User: The target is Gar1, an H/ACA RNA-protein complex protein from a Thermoprotei archaeon: MRRLGKVLKISLNKYLLVRADFAPREGAYVYDKRMRKIGSVYDIIGPVSRPYVVVVPQMSDFKSLLFSDVYVKPHDFLRRRRRR

The starting nanobody is: QVQLVESGGGSVQAGGSLRLSCAASGTTLSSGAAGWFRQAPGKEREGVAALLSGGSSTYYADSVKGRFTVSLDNAKNTVYLQMNSLKPEDTALYYCAADRLSIDLGLYPLYYDYWGQGTQVTVSA

Predicted structure:
Amino acid sequence: MRRLGKVLKISLNKYLLVRADFAPREGAYVYDKRMRKIGSVYDIIGPVSRPYVVVVPQMSDFKSLLFSDVYVKPHDFLRRRRRR
Amino acid sequence: QVQLVESGGGSVQAGGSLRLSCAASGTTLSSGAAGWFRQAPGKEREGVAALLSGGSSTYYADSVKGRFTVSLDNAKNTVYLQMNSLKPEDTALYYCAADRLSIDLGLYPLYYDYWGQGTQVTVSA
């Protein structure tokens, strides 16, 4: 697992906004530090080197993730192609 | 808790000007993001102009660059859209939007939590 970044915001539309150190694959599963799946990447915006990653949560207690670190598997962060 | 109230819409002939205002309460616009979006009948809502951190960064849709200016009056907690050289294609319901975080999201409406009710702008040929 690699740390994607910290959850900075939970939108009123129930998306998580992650300030990330890299751009993961769209649709990548996102995990907490206990390796539990918490959601998936919906969109990536901002500069490739320091993106904001939009995550759709797939668990009911997603509000507890605010200011928490989230992670992706090696397969989903080794793809560094620019898609924008 | 957070309220955004738009004003300044109306009817104008092509080539004319309007200034939209959005007064905010329950949040401080200079510390976050604020902007303008519009929706024409039968179309999706689109970003027009936005600013971050009291104007340290600004964004404009290509269709309005050079004609529209977004600005903030921090003392009045009010964001403005000065619309010059108006075209019939600018006819839409204009919405003010804001967010508490100063996030580099440009003109993506998904990321704005707070919205006004909208003010109509009609530009006749």

Where do they meet?

Expert: The nanobody's CDR3 loop lies across Gar1's strands. Numbering each chain sequentially, binder Ile103, Leu105, Tyr108, Leu110 and Tyr111 cover a hydrophobic patch of target Tyr15, Leu17, Ile45, Tyr52 and Val54. Binder Asp99 and Asp113 form salt bridges with target Lys9. All structures and binding outcomes here are computed by a model, not measured.

User: What do D99S and L101V do in the first round?

Expert: Binder Asp99 pairs with target Lys9, and Leu101 rests against the same lysine. Predicted affinity falls, so the start remains the reference, the best design so far and the base for the next change. No reliable pose emerges, though losing the salt bridge is a plausible cost.

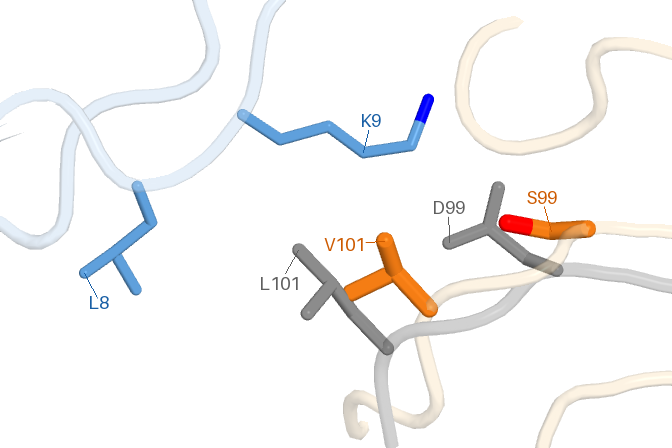
D99S and L101V near target Leu8 and Lys9, with old side chains gray, new ones orange and target residues blue. Dashes in these pictures mark polar contacts in a single prediction; a bond that most other predictions lack is treated as absent in the text.

User: What about L101V with L110I?

Expert: Binder Leu101 touches target Lys9, and Leu110 touches target Tyr15. The pair comes out ahead in the prediction and becomes the reference. Val101 keeps its contact, Ile110 adds target Val54, and binder Asp99 now also packs against Lys9. The β-branched side chains may fit more snugly, but neither change is isolated.

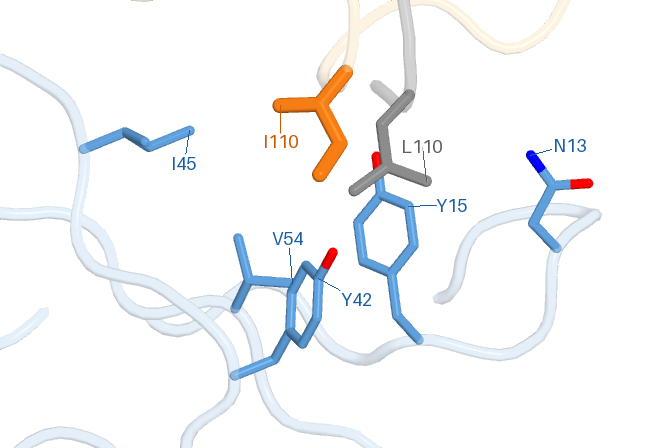
L110I among target Asn13, Tyr15, Tyr42, Ile45 and Val54.

User: And I103L?

Expert: In this reference, binder Ile103 touches target Leu17. Predicted affinity rises sharply, and the change is kept. Leu103 reaches target Leu8 and Tyr52 as well as Leu17. Binder Tyr108 gains a hydrogen bond to the backbone of target Gly46, while binder Leu105 leaves Leu17. Moving the branch one carbon outward probably lets the side chain span this hydrophobic spot.

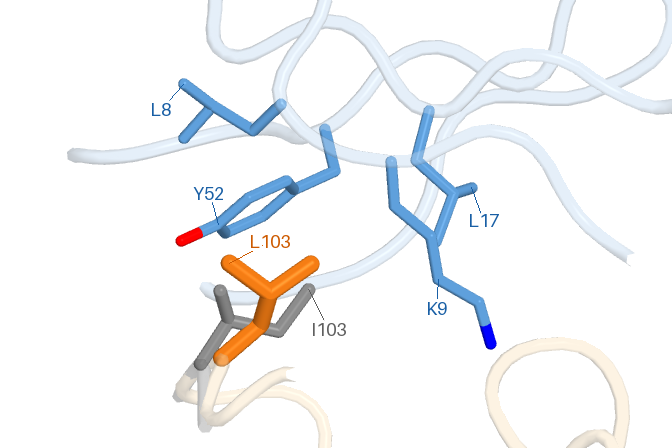
I103L beside target Leu8, Lys9, Leu17 and Tyr52.

User: How does Y111G fare?

Expert: Binder Tyr111 hydrogen-bonds through its backbone to target Lys9. Glycine ranks far lower and is dropped. It only grazes Lys9, and although binder Leu103 picks up that lysine, the hydrogen bonds from binder Tyr108 to target Gly46 and binder Asp113 to target Ser11 disappear. Glycine's flexibility may loosen the loop.

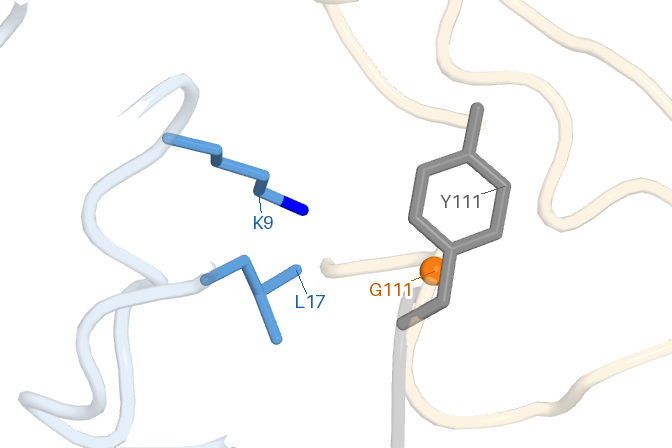
Y111G near target Lys9 and Leu17.

User: What happens with D104V and Y111W?

Expert: Binder Asp104 forms a salt bridge with target Arg50 and both touches and hydrogen-bonds to target Tyr52, while Tyr111 has its backbone bond to target Lys9. The pair is predicted to impair binding severely, so the reference stands. The model cannot place the variant with confidence. Valine lacks aspartate's polar group and tryptophan may be too bulky, so either could be responsible.

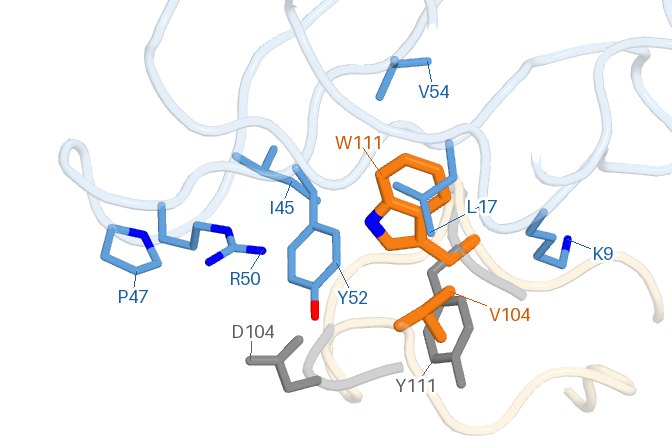
D104V and Y111W with target Lys9, Leu17, Arg50 and Tyr52.

User: And Y111A with Y112N?

Expert: Binder Tyr111 bonds to target Lys9, which Tyr112 only brushes. This variant comes out far behind in the prediction and is set aside. It has no dependable pose. Removing two neighbouring rings might deprive the loop of internal support.

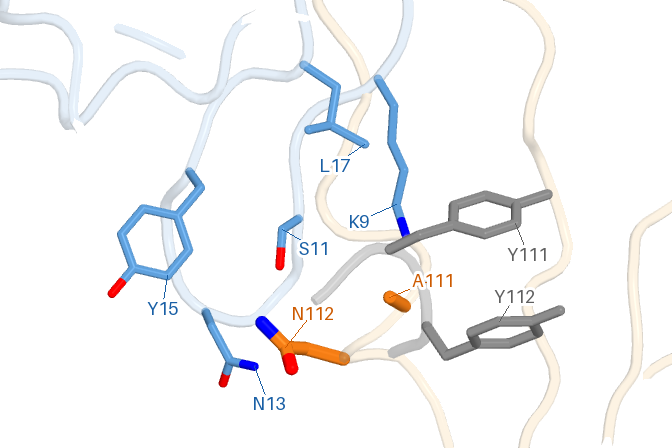
Y111A and Y112N laid onto the earlier design's pose, near target Lys9, Ser11 and Tyr15.

User: What about L103F with Y108Q?

Expert: Binder Leu103 sits against target Leu8, Leu17 and Tyr52, while Tyr108 covers target Ile45 and Gly46 and bonds to the latter's backbone. Predicted affinity falls steeply, and neither change is kept. The pose is uncertain, so crowding at 103 and lost ring packing at 108 are only possibilities.

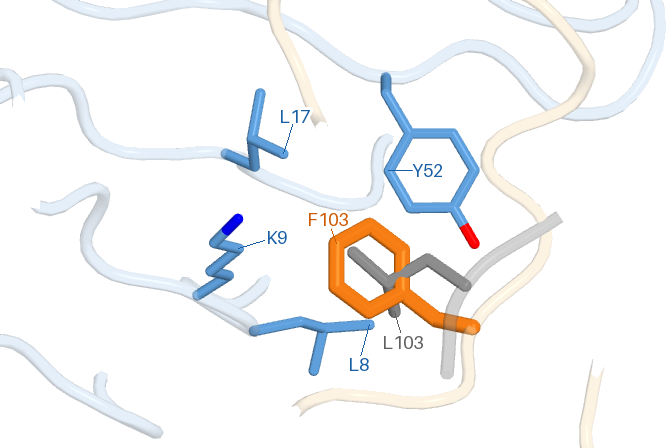
L103F laid onto the earlier design's pose, beside target Leu8, Leu17 and Tyr52.

User: What does Y111A do alone?

Expert: Binder Tyr111 contributes its backbone bond to target Lys9. Alanine ranks lower, leaving the reference unchanged. That bond survives, but binder Asp113 loses its hydrogen bond to target Ser11, suggesting that the tyrosine side chain helps position its neighbours.

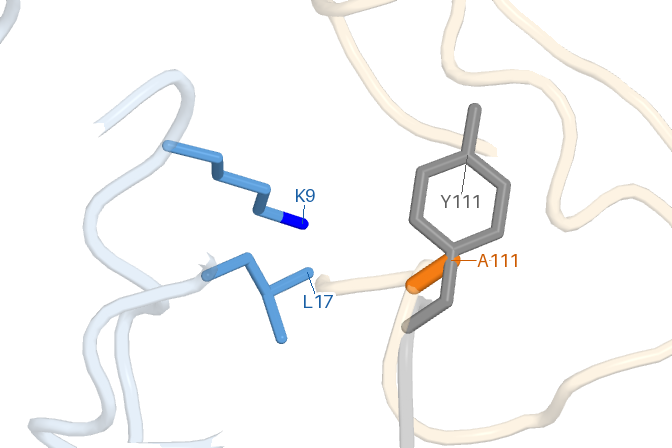
Y111A next to target Lys9 and Leu17.

User: How do I110L and Y114V fare?

Expert: Binder Ile110 contacts target Tyr15, Tyr42 and Val54, and Tyr114 lies against target Leu12. Together the changes are predicted to diminish binding greatly and are dropped. No trustworthy pose results. Leucine may fit the patch less well, or valine may be too short to cover Leu12.

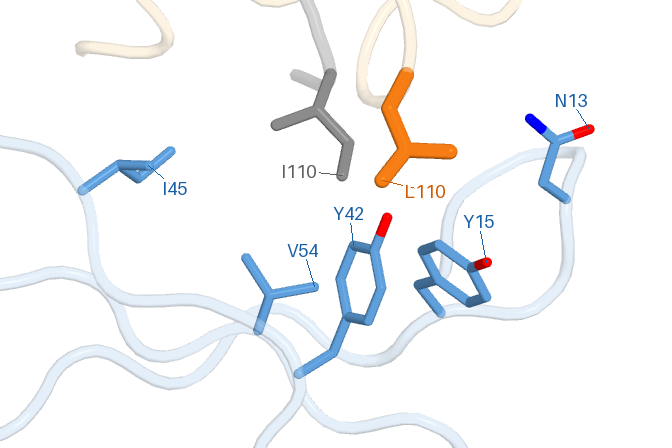
I110L among target Tyr15, Tyr42, Ile45 and Val54.

User: And S102A with L105V?

Expert: Binder Ser102 has no consistent target contact, while Leu105 touches target Ile45 and Tyr52. The pair is predicted to boost binding and becomes the reference. Ala102 likewise makes no lasting contact, Val105 keeps both partners, and binder Ile110 gains Ile45. A smaller residue at 105 may let the loop settle closer, though alanine could also influence its shape.

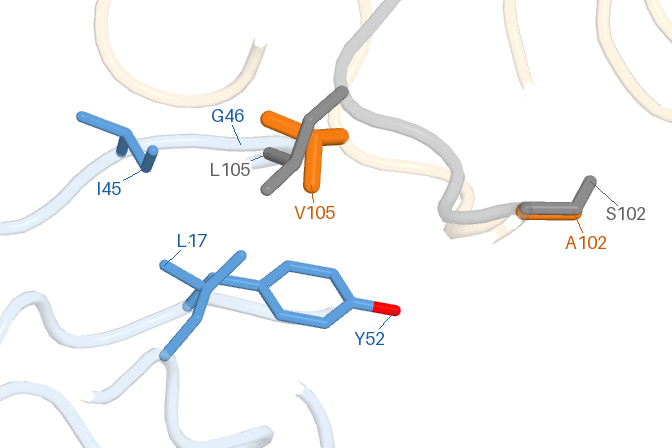
S102A and L105V with target Leu17, Ile45, Gly46 and Tyr52.

User: What does a round with D104M and V105L give?

Expert: Binder Asp104 touches and hydrogen-bonds to target Tyr52, and Val105 meets target Ile45 and Tyr52. The variant ranks far lower and is discarded. Its placement is unreliable. Methionine is a poor substitute for aspartate as a hydrogen-bond acceptor, and leucine restores bulk, so both may contribute.

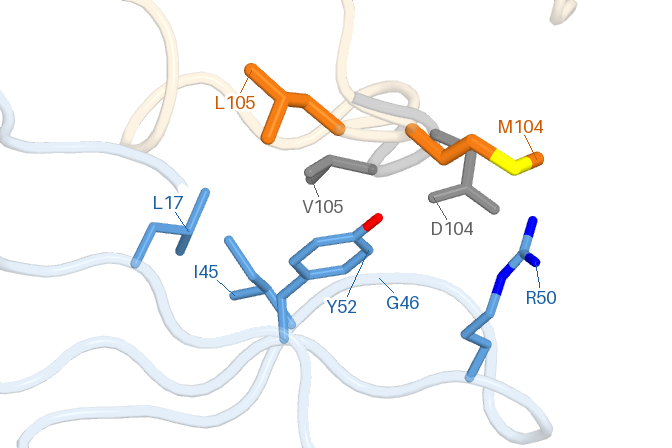
D104M and V105L laid onto the earlier design's pose, near target Ile45, Arg50 and Tyr52.

User: What about D104L with Y111P?

Expert: Binder Asp104 bonds to target Tyr52, and Tyr111 now both packs against and bonds to target Lys9. Predicted affinity falls a long way, so the reference holds. Leu104 touches Tyr52 and makes a backbone bond to it. Pro111 keeps the Lys9 bond and touches target Leu17 and Ile45, and binder Leu103 regains Leu17. However, binder Ile110 loses Ile45, and binder Asp113 loses its bond to target Ser11. The new packing apparently cannot make up for what is disturbed.

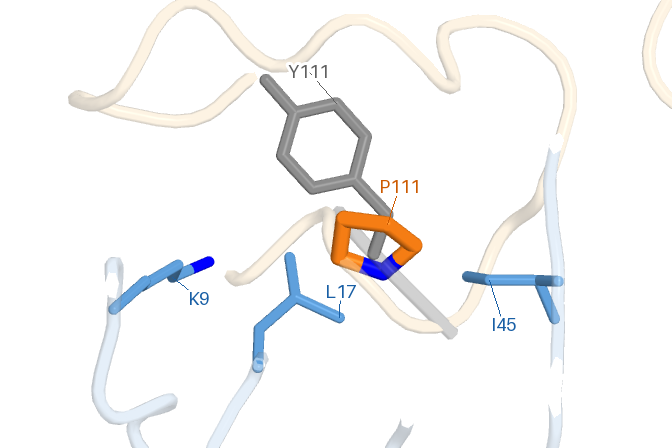
Y111P beside target Lys9, Leu17 and Ile45.

User: And Y111H?

Expert: This replaces the binder tyrosine on target Lys9 with a smaller, more polar ring. It comes out far behind in the prediction and is not kept. The backbone bond persists and binder Leu103 gains target Leu17, but His111 does not pack against Lys9. Binder Ile110 loses target Tyr42, and Asp113 again loses its bond to target Ser11. Tyrosine seems to support the loop in a way histidine cannot.

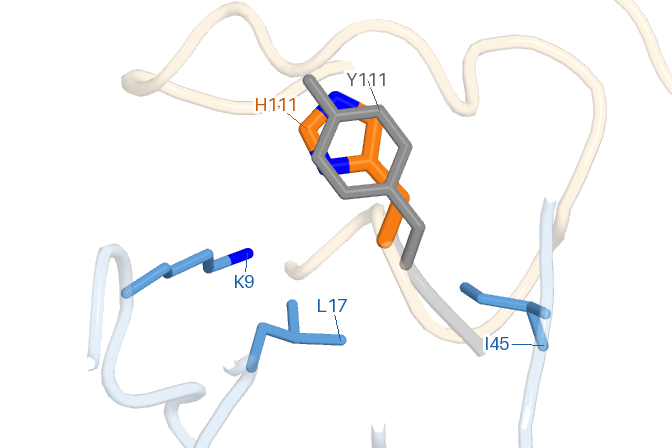
Y111H near target Lys9, Leu17 and Ile45.

User: What does L103F do alone?

Expert: Binder Leu103 currently touches target Leu8 and Tyr52. Phenylalanine is predicted to impair binding heavily, so leucine stays. There is no convincing pose to inspect, but since isoleucine also trails leucine, shape probably matters more here than hydrophobicity alone.

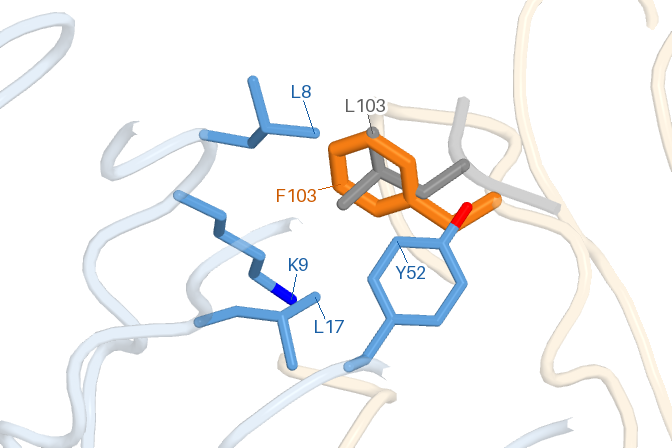
L103F with target Leu8, Lys9, Leu17 and Tyr52.

User: How does Y108N fare?

Expert: Binder Tyr108 lies over target Ile45 and Gly46. Asparagine ranks much lower and is dropped. The model finds no settled pose. A short polar side chain probably cannot cover the surface that a ring can beside a glycine.

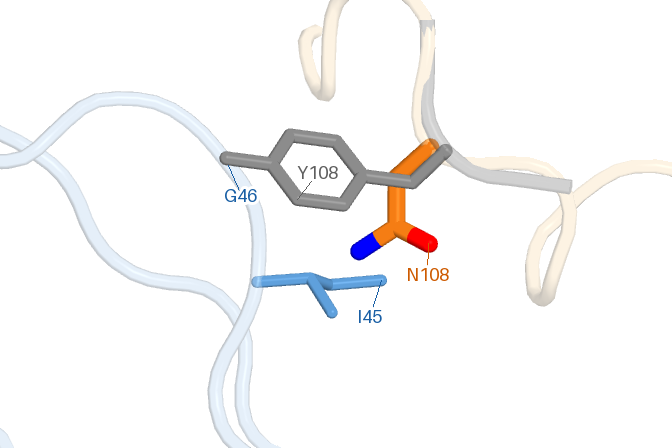
Y108N laid onto the earlier design's pose, by target Ile45 and Gly46.

User: And L103F with Y108F?

Expert: Binder Leu103 contacts target Leu8 and Tyr52, and Tyr108 contacts target Ile45 and Gly46. Predicted affinity falls sharply, and the reference stays. The pose is unresolved. Because L103F alone is already very costly, this says little about the tyrosine's hydroxyl.

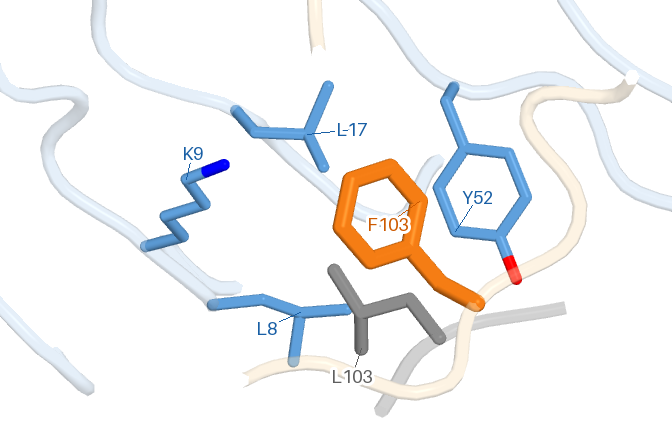
L103F near target Leu8, Lys9, Leu17 and Tyr52.

User: What about D113E with Y114I?

Expert: Binder Asp113 forms a salt bridge with target Lys9, touches target Ser11 and Leu12, and hydrogen-bonds to Ser11 and the Leu12 backbone. Binder Tyr114 also rests on Leu12. The pair ranks far lower and is set aside, with no credible pose. Glutamate keeps the charge but may overshoot these closely spaced partners, though losing the ring could matter too.

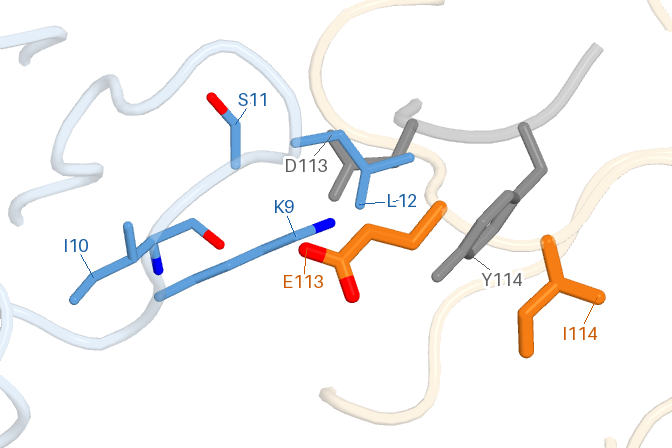
D113E and Y114I beside target Lys9, Ile10, Ser11 and Leu12.

User: What happens with V101L and V105L?

Expert: Binder Val101 touches target Lys9, and Val105 touches target Ile45 and Tyr52. Restoring both leucines is predicted to diminish binding, so the valines stay. The leucines keep those contacts and Leu105 adds target Leu17, but packing is lost between binder Asp99, Leu103 and Ile110 and target Lys9, Leu8 and Ile45, respectively. Extra bulk at one or both positions may displace the neighbours.

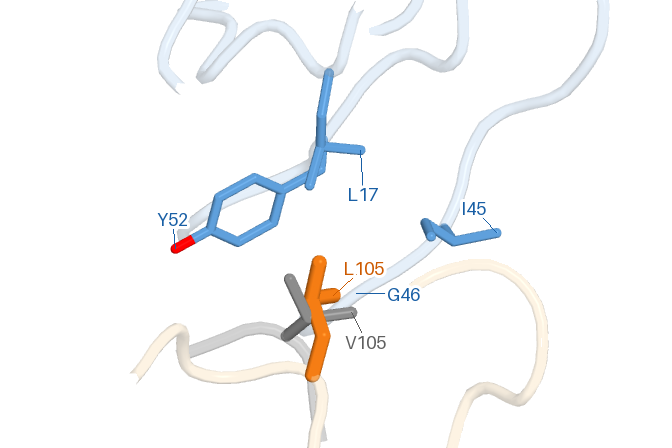
V105L among target Leu17, Ile45, Gly46 and Tyr52.

User: Which design is best overall?

Expert: The reference carrying L101V, S102A, I103L, L105V and L110I ranks far higher than the start, and its interface is predicted with confidence.

Its sequence is: QVQLVESGGGSVQAGGSLRLSCAASGTTLSSGAAGWFRQAPGKEREGVAALLSGGSSTYYADSVKGRFTVSLDNAKNTVYLQMNSLKPEDTALYYCAADRVALDVGLYPIYYDYWGQGTQVTVSA

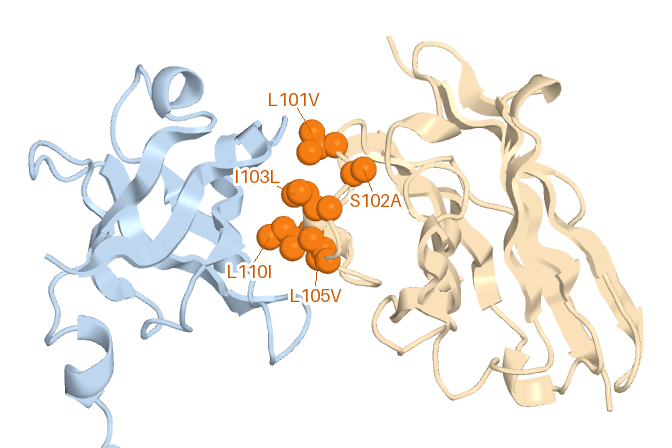
The whole final complex, with the target pale blue, the binder pale orange and side chains that differ from the start as orange spheres.

User: What does this target want from a binder?

Expert: On the hydrophobic patch, the predictions favor closely fitted aliphatic side chains. The clearest case is binder Leu103, against target Leu8 and Tyr52. Binder Val105 covers target Ile45 and Tyr52, and Ile110 spans target Tyr15, Tyr42, Ile45 and Val54, although the evidence for both comes from paired changes. Binder tyrosines are favored at 108 over target Ile45 and Gly46, at 111 against target Lys9 and, less certainly, at 114 on target Leu12.

The favored polar contacts come from aspartates. Binder Asp99 and Asp113 pair with target Lys9, with the compact Val101 alongside. Asp113 also bonds to target Ser11 and Leu12, and binder Asp104 to target Tyr52. Every variant replacing one of these aspartates ranks lower, though each carries a second change.

The predictions argue against phenylalanine at 103, asparagine at 108, leucines at both 101 and 105, and replacing Tyr111, even when its backbone bond survives.